Student: Which surface of the target does the binder cover?

Tutor: Several helices and the adjoining strands of a NIPSNAP domain-containing protein from a Thorarchaeota archaeon. All structures and binding effects here are computed, not measured.

Student: The target is: MALIMMYKTQIKPDKLEEMDELRGAFMDIYEKHDVDVIGHWRESKTPHISYYMARYDDEDDYTKTVLKLHEDHQYRELTARLNEIRTDFEATRLTPV

The starting minibinder, our first baseline, is: GYEEAKKLLAERGVSADKVYAQVQISKLLHAFAKAETRKELARTAKSMGEVYQRYNIPYSSSYSMEEILNADSLSEEQLRELLRQLRDSAAQ

This is the structural model for those sequences.
């Protein structure tokens, strides 16, 4: 059964430019690992809050992909950079209706 | 070594401690994938919680940090739920 992971990320408000750079770099890594990114969005009134969604074929596809990403040292470095500016985070699992 | 890697990462504006935390999370995610017993699950969950706490990494969980650090008291079902939540938090 298909799985959508939605991530809501809040960053320090003075770090919008670095977040834009990180988003681009993460997209390169997601492409390298064949992650099906649906899109990225920013809250229209609070641009330091953003969302992205990725689709996985099933739970097994998701868990294997997460392991692959964490084996990639570039992904780990990008995540560490994000954690320097991230103030809040929420992960939500969505399934089709 | 570690000091050499720390210098290289600092040149790129990246905290070596935060990168090291991601290496530990990677190992713990693999441990979760291989875990077969409640004891293994509990050890993995507690260790993962310790990494999140020590390095001040945001996460999303219905379990408090106190509950995570006392994972030995959780049922296998609760441990699998907790570890799924911590994995989801690590899957950015």
């Amino acid at each position: 059964m298909a799985l959508i992971m939605m991530y809501k990320t809040q960053i320090k408000p003075d770090k919008l430019e670095e977040m834009d750079e990180l988003r681009g770099a993460f997209m390169d890594i997601y492409e390298k690992h064949d992650v099906d990114v649906i899109g990225h969005w920013r809250e229209s009134k609070t641009p330091h809050i953003s969302y992205y969604m990725a689709r996985y074929d099933d739970e097994d596809d998701y868990t294997k992909t997460v392991l692959k990403l964490h084996e990639d040292h570039q992904y780990r470095e990008l995540t560490a950079r994000l954690n320097e500016i991230r103030t809040d985070f929420e992960a939500t699992r969505l399934t089709p209706v | 070594g570690y000091e050499e890697a720390k210098k290289l990462l600092a040149e790129r504006g990246v905290s070596a401690d935060k990168v090291y935390a991601q290496v530990q999370i990677s190992k713990l995610l693999h441990a979760f994938a291989k875990a077969e017993t409640r004891k293994e699950l509990a050890r993995t969950a507690k260790s993962m919680g310790e990494v999140y706490q020590r390095y001040n990494i945001p996460y999303s969980s219905s379990y408090s940090m106190e509950e995570i650090l006392n994972a030995d008291s959780l049922s296998e079902e609760q441990l699998r739920e907790l570890l799924r939540q911590l994995r989801d938090s690590a899957a950015q």

Mutated residues are the binder's, and their partners the target's. Take tyrosine in place of Ile57, threonine in place of Arg87 and methionine in place of Asp88. Ile57 grazes Asn83, Arg87 pairs with Glu59, and Asp88 bonds to Tyr62 and Arg93. Stronger or weaker?

Tutor: Predicted much weaker. The new residues pack against the target, but both salt bridges and the Tyr62 hydrogen bond vanish, which may explain it.

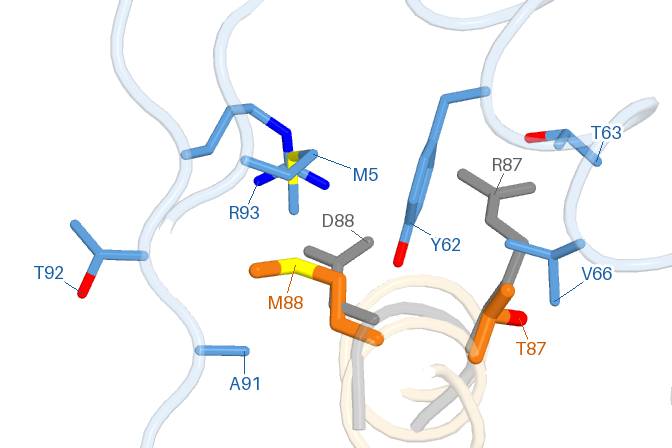
Methionine in place of Asp88 and threonine in place of Arg87 near target Tyr62 and Arg93, with old side chains gray, new ones orange and target residues blue. Here and below, any dashes link polar atoms that lie close in one sampled model; some don't hold up in repeat predictions, and the text doesn't count them.

Student: Would aspartate in place of Tyr59, glutamate in place of Asp88 and histidine in place of Gln92 strengthen the grip? Tyr59 brushes Phe89, Asp88 holds Tyr62 and Arg93, and Gln92 meets Leu82 and bonds through its backbone to Tyr75.

Tutor: No, the modelled grip weakens greatly. Glu88 keeps the salt bridge and His92 reaches Phe26, but the hydrogen bonds to both tyrosines go, a possible cause.

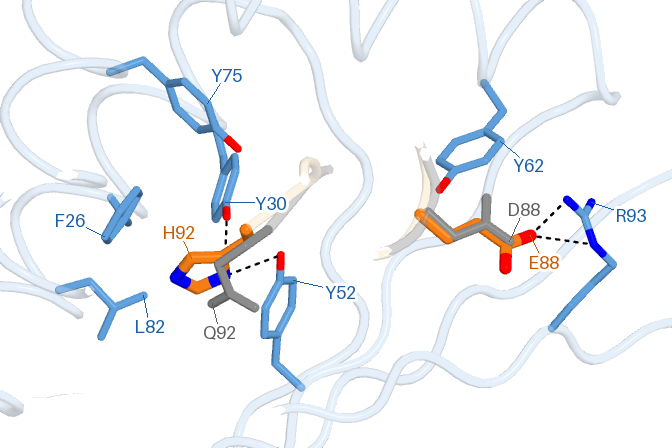
Histidine in place of Gln92 and glutamate in place of Asp88, near target Phe26, Tyr75 and Arg93.

Student: Assume asparagine in place of Tyr59, beside Phe89, and arginine in place of Ala91, which nestles against Tyr62 and Val66 and bonds to Tyr7. Does binding drop?

Tutor: Yes, it's predicted to drop sharply, and no reliable pose emerges. Arginine may be too large for that recess.

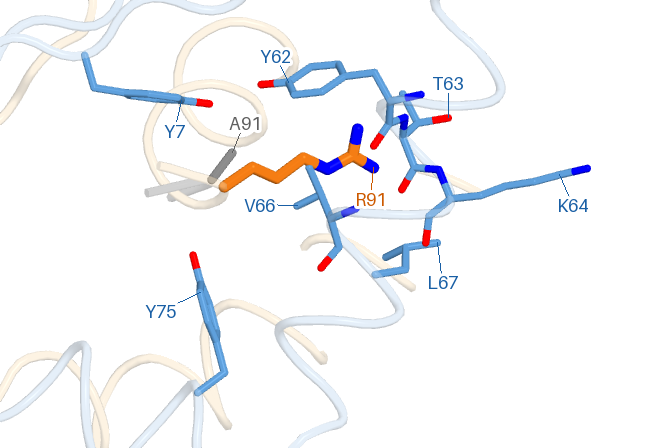
Arginine in place of Ala91, overlaid on the earlier pose near target Tyr7, Tyr62 and Val66.

Student: How do glutamine in place of His30, serine in place of Ala90 and glycine in place of Ala91 rank? His30 touches Leu67 and bonds to Glu71, Ala90's backbone bonds to His70 and Tyr75, and Ala91 sits against Tyr7, Tyr62 and Val66.

Tutor: Above the baseline in predicted binding, so all three carry forward. Gln30 keeps the Glu71 bond, Ser90 loses Tyr75 but adds a bond to His70, and Gly91 makes only light contact. The hydroxyl and a more flexible tail may help, though their contributions can't be separated.

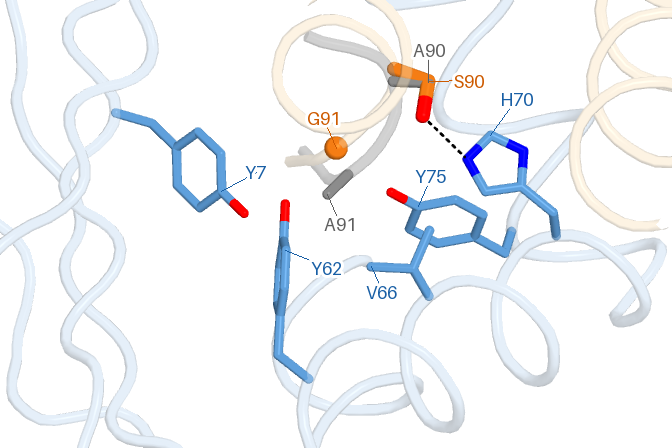
Glycine in place of Ala91 and serine in place of Ala90, near target Tyr7, His70 and Tyr75.

Student: True or false: tyrosine in place of Val14, isoleucine in place of Asp88 and leucine in place of Gln92 boost affinity. Val14 lies against Ala80 and Arg81, Asp88 holds Tyr62 and Arg93, and Gln92 touches Phe26 and Leu82, its backbone bonding to Tyr30 and Tyr75.

Tutor: False; predicted affinity plunges, with no dependable pose. Replacing two polar anchors with hydrocarbon side chains is a plausible cause.

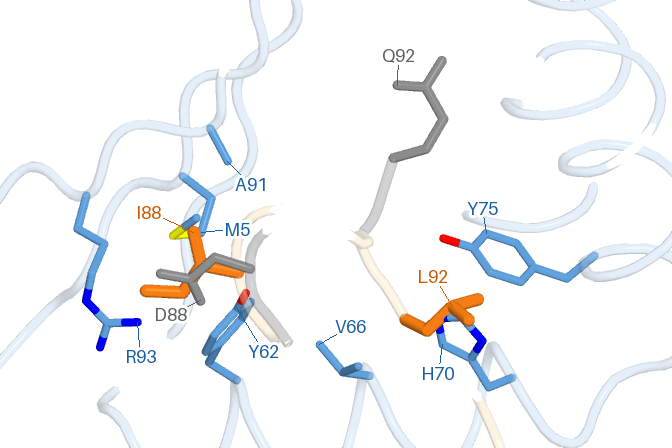
Leucine in place of Gln92 and isoleucine in place of Asp88, overlaid on the earlier pose near target Tyr62, Tyr75 and Arg93.

Student: Do asparagine in place of Gly13, phenylalanine in place of Leu29 and isoleucine in place of Gln30 disrupt association? Gly13 skims Glu84, Leu29 rests on His70, and Gln30 bonds to Glu71.

Tutor: Yes, modelled association suffers. Asn13 bonds to Glu18 and Phe29 stays on His70, but Ile30, now against Leu67, cannot hydrogen-bond to Glu71. That loss may matter.

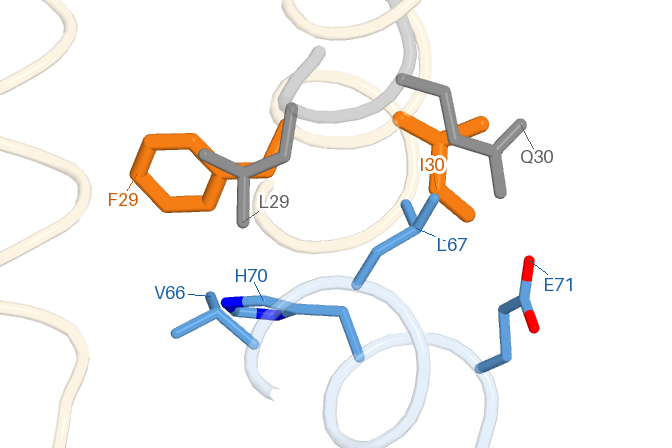
Phenylalanine in place of Leu29 and isoleucine in place of Gln30, near target Leu67, His70 and Glu71.

Student: Consider serine in place of Tyr20, which has no lasting contact, and methionine in place of Arg87, which pairs with Glu59 and touches Val66 but lies near Arg93. Stronger or weaker?

Tutor: Predicted stronger, and both join the baseline. Ser20 stays clear of the target, while Met87 settles on Tyr62. Hydrophobic packing and less repulsion from Arg93 may outweigh the lost salt bridge, so that bridge alone probably doesn't explain round one.

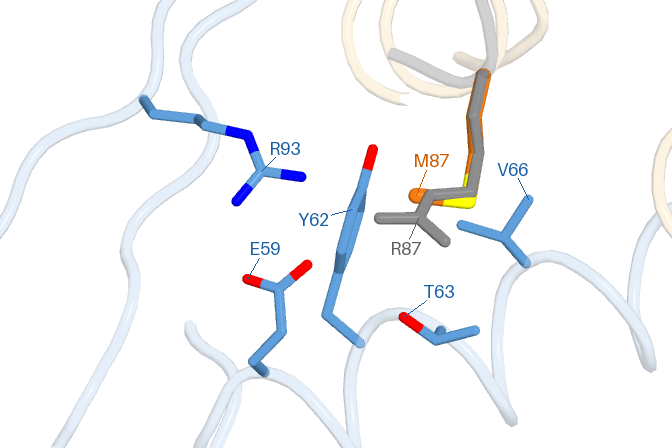
Methionine in place of Arg87, near target Glu59, Tyr62 and Arg93.

Student: Would arginine in place of Lys7, threonine in place of Lys27 and glutamine in place of Arg84 tighten the grip? Neither lysine has a steady partner, and Arg84 leans on the like-charged Arg93.

Tutor: No, predicted binding stays roughly put, and the baseline stands. Gln84 still touches Arg93 without repelling it, while Met87 shifts from Tyr62 to Thr63, perhaps offsetting any benefit.

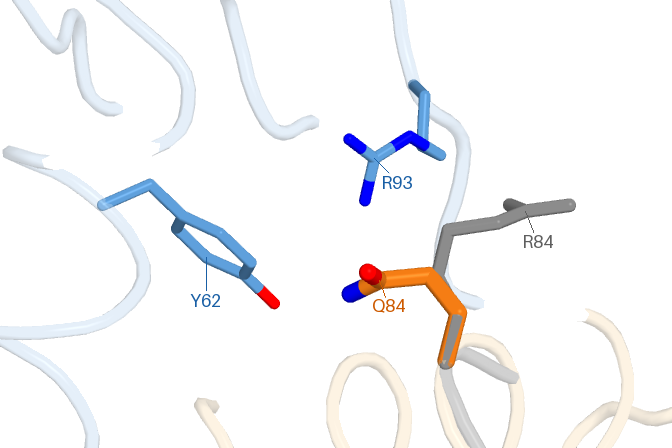
Glutamine in place of Arg84, near target Tyr62 and Arg93.

Student: Assume histidine in place of Gln22 and methionine in place of Gly91. Gln22 lies along Arg76, Thr79 and Ala80 and bonds to Asn83; Gly91 grazes Tyr7 and its surroundings. Does binding drop?

Tutor: Yes, steeply, in the prediction. His22 loses the Asn83 bond. Met91 presses on Tyr7, Val66 and Leu69, and binder Gln92 loses Tyr30 and Tyr52, suggesting that bulk displaces the tail.

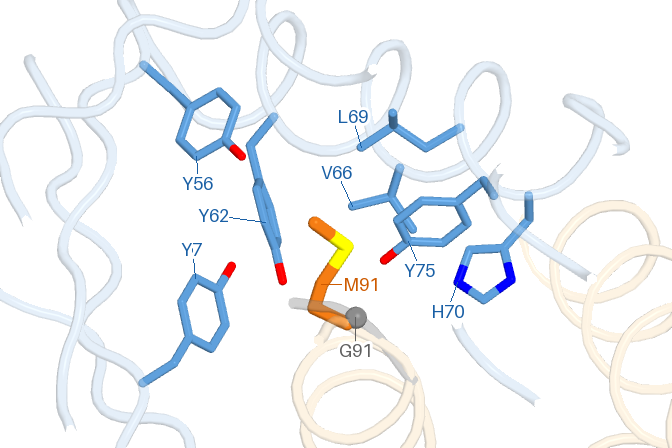
Methionine in place of Gly91, near target Tyr7, Val66 and Leu69.

Student: Where do threonine in place of Ser90, alanine in place of Gly91 and glutamate in place of Gln92 rank? Ser90 bonds to His70, Gly91 grazes Tyr7, and Gln92 bonds to Thr9, Tyr30 and Tyr75 while touching Tyr52 and Leu82.

Tutor: Far below the baseline, as computed. Thr90 keeps its bonds and Ala91 meets Tyr7, but Glu92 loses Tyr30 and Tyr52. A charge may be costly in this largely aromatic pocket.

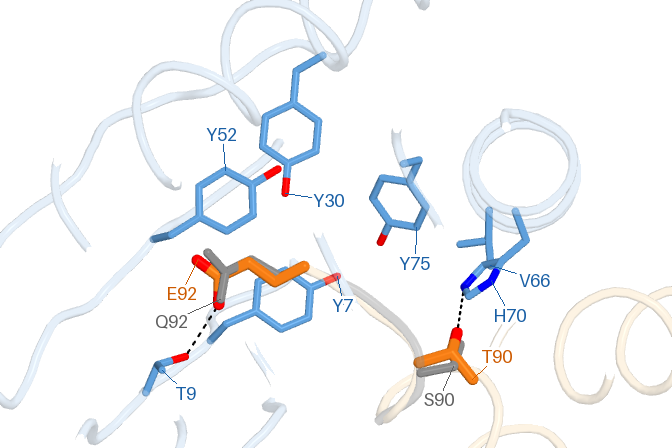
Glutamate in place of Gln92 and threonine in place of Ser90, near target Thr9, Tyr30 and His70.

Student: True or false: proline in place of Leu29, methionine in place of Ile57 and methionine in place of Gln92 raise affinity. The old residues touch His70, Asn83 (lightly) and the Thr9 pocket, respectively.

Tutor: False; expected affinity falls a long way. Met92 reaches Met19, Arg23 and Phe26 but loses the bonds to Tyr30 and Tyr75. Proline may also distort the binder's second helix, where Ser26 loses its bond to His70.

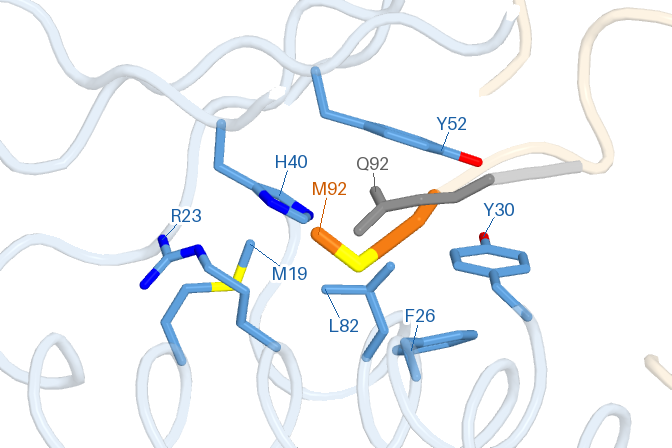
Methionine in place of Gln92, near target Met19, Arg23 and Phe26.

Student: Do asparagine in place of Ser15, methionine in place of Leu29 and tryptophan in place of Arg84 disrupt association? Ser15 brushes Glu84, Leu29 meets His70, and Arg84 meets Arg93.

Tutor: Yes, severely, according to the prediction. Trp84 only skims Thr63 and Arg93, and binder Met87 leaves Tyr62. These modest changes don't explain so large a loss.

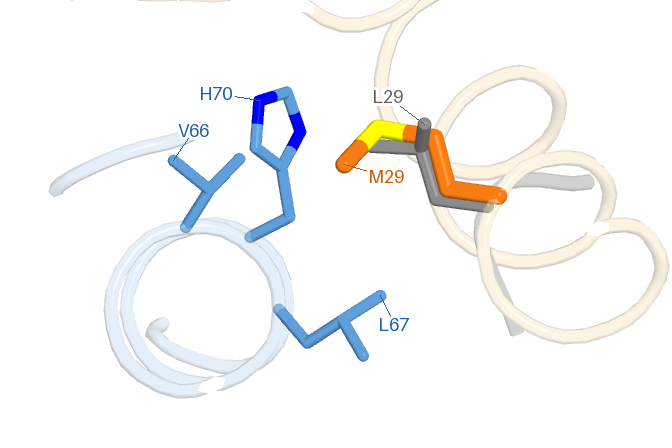
Methionine in place of Leu29, near target Val66, Leu67 and His70.

Student: Take valine in place of Ala31, which has no regular partner, and glutamine in place of Arg84, beside Arg93. Stronger or weaker?

Tutor: Neither; predicted binding is comparable, so the baseline stays. Val31 finds no partner, and Gln84 again touches Arg93 while Met87 leaves Tyr62.

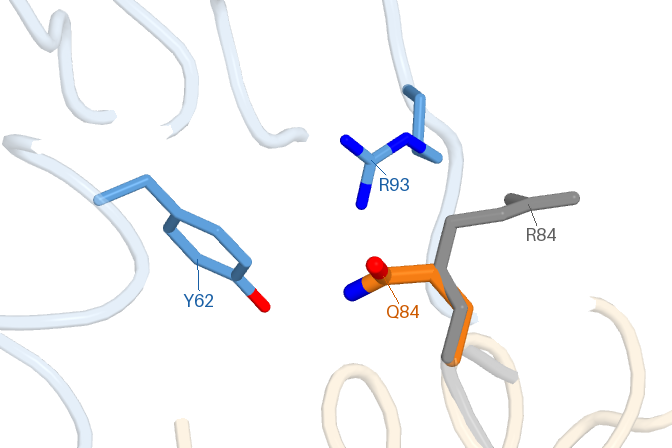
Glutamine in place of Arg84, beside target Tyr62 and Arg93.

Student: Would just arginine in place of Lys7 and threonine in place of Lys27, both off the interface, strengthen the grip?

Tutor: No, the computed grip holds level, and neither is kept. Neither engages the target. Set beside round eight, this suggests Gln84 is roughly neutral too.

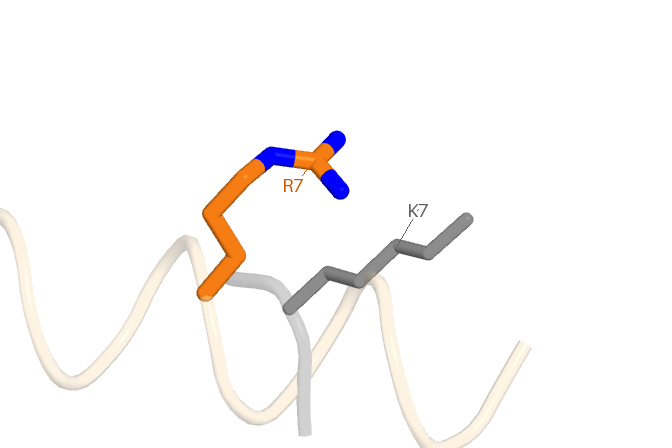
Arginine in place of Lys7, with no target residue near enough to draw.

Student: Assume tyrosine in place of Val19, tyrosine in place of Arg84 and histidine in place of Ser90. Val19 grazes Ala80, Arg84 touches Arg93, and Ser90 bonds to His70. Does binding drop?

Tutor: Yes, it's predicted to drop. Tyr19 bonds to Arg76, but Tyr84 hardly reaches Arg93. His90 gains a backbone bond to Tyr75 yet loses serine's side-chain bond to His70, which may be part of the cost.

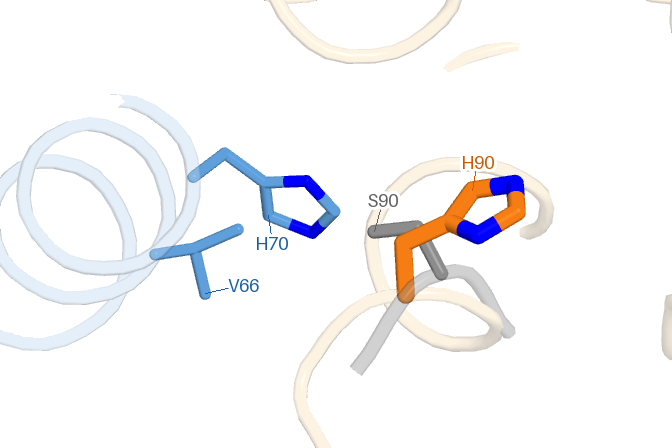
Histidine in place of Ser90, near target Val66 and His70.

Student: How do methionine in place of Ile57 and glutamate in place of Ser89 rank? Ile57 skims Asn83, and Ser89 skims the target's Phe89 and Ala91.

Tutor: Far below the baseline in modelled binding. Met57 changes little, while Glu89 lies against Phe89. Its charge may sit badly by that ring and the target's Glu90, though the contacts don't establish this.

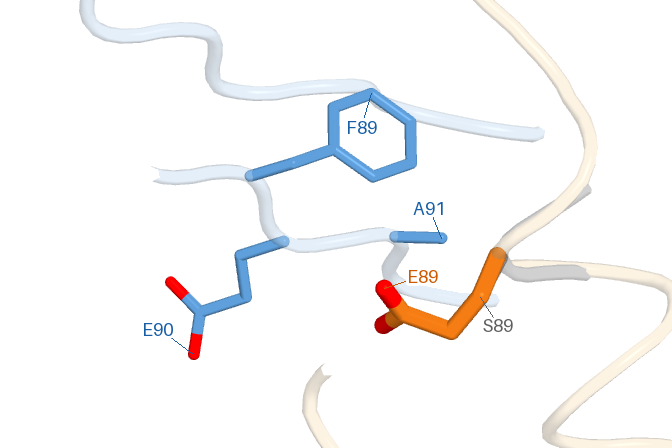
Glutamate in place of Ser89, near target Phe89, Glu90 and Ala91.

Student: True or false: tyrosine in place of Arg12 and serine in place of Ile25 boost affinity. They replace light contacts with Arg81 and His70, respectively.

Tutor: False; predicted affinity falls heavily. Tyr12 rests on Arg81, Ser25 loses contact, and binder Gln30 lets go of Glu71. Perhaps Ile25 helps hold the second helix in position.

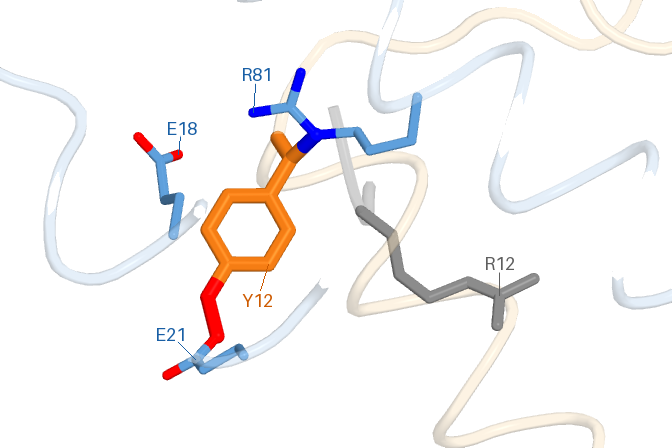
Tyrosine in place of Arg12, with the old binder overlaid on the new pose, near target Glu18, Glu21 and Arg81.

Student: Do asparagine in place of Ser60 and glutamate in place of Asp88 disrupt association? Ser60 brushes the strand around Phe89, and Asp88 touches Met5 and bonds to Tyr62 and Arg93.

Tutor: No, predicted association is about unchanged, so the baseline remains. Asn60 bonds to Phe89's backbone, while Glu88 keeps the salt bridge but loses the Tyr62 bond. These may cancel, and Glu88 alone seems unlikely to explain round two.

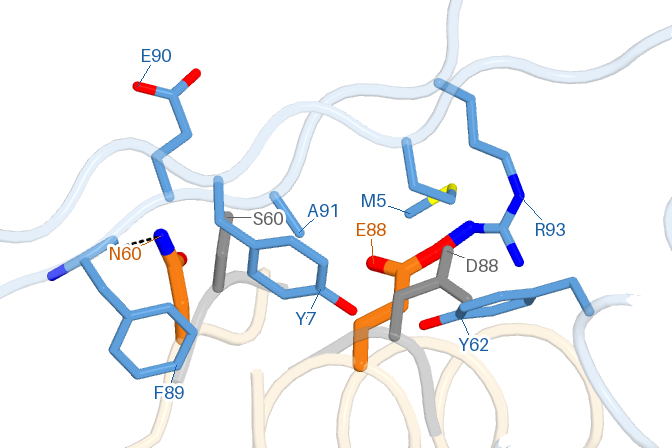
Glutamate in place of Asp88 and asparagine in place of Ser60, near target Tyr62, Phe89 and Arg93.

Student: Consider tyrosine in place of Ile57, which grazes Asn83, and glutamate in place of Gln92, which bonds to Thr9, Tyr30 and Tyr75. Stronger or weaker?

Tutor: Predicted weaker. Tyr57 lies against Asn83, but Glu92 loses Thr9 and Tyr30. The pocket seems to prefer a neutral amide, although Gln92 is never mutated alone.

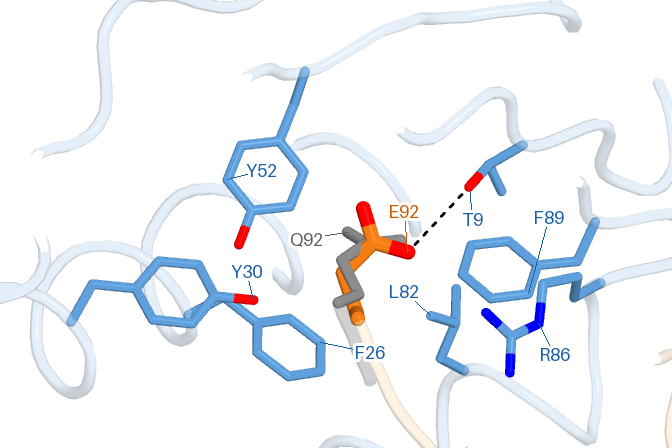
Glutamate in place of Gln92, near target Thr9, Phe26 and Tyr30.

Student: Which design comes out best?

Tutor: The round-seven baseline, carrying Ser20, Gln30, Met87, Ser90 and Gly91. It has a confidently modelled interface and is predicted to bind better than the start: GYEEAKKLLAERGVSADKVSAQVQISKLLQAFAKAETRKELARTAKSMGEVYQRYNIPYSSSYSMEEILNADSLSEEQLRELLRQLMDSSGQ

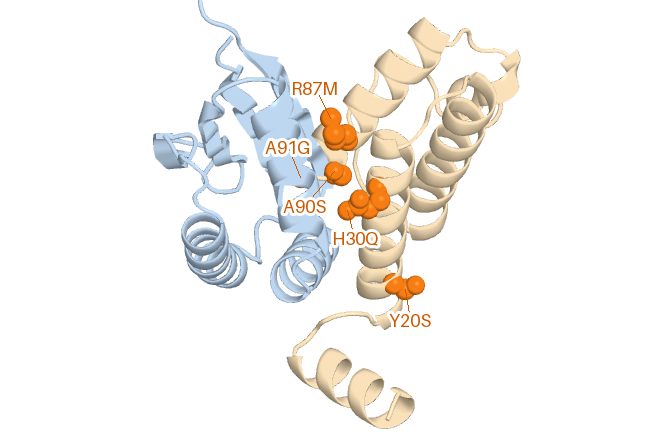
The final complex, with the target pale blue, the binder pale orange and side chains differing from the start as orange spheres.

Student: What does this target want from a binder?

Tutor: The predictions favor a precisely fitted tail: methionine at 87 against target Tyr62, an acid at 88 for Arg93, small residues at 89 and 91, serine at 90 for His70, and glutamine at 92 among Thr9, Tyr30 and Tyr75. Along the second helix, they favor Gln22 bonding to target Asn83, Ser26 and Leu29 on His70, and a hydrogen-bond donor at 30 for Glu71.

Most of this is inferred from combined mutations. With that caution, the predictions argue against bulk at 91, aromatics at 84, an acid at 89 or 92, and giving up the polar anchors at 30, 88 and 92 for hydrophobic packing.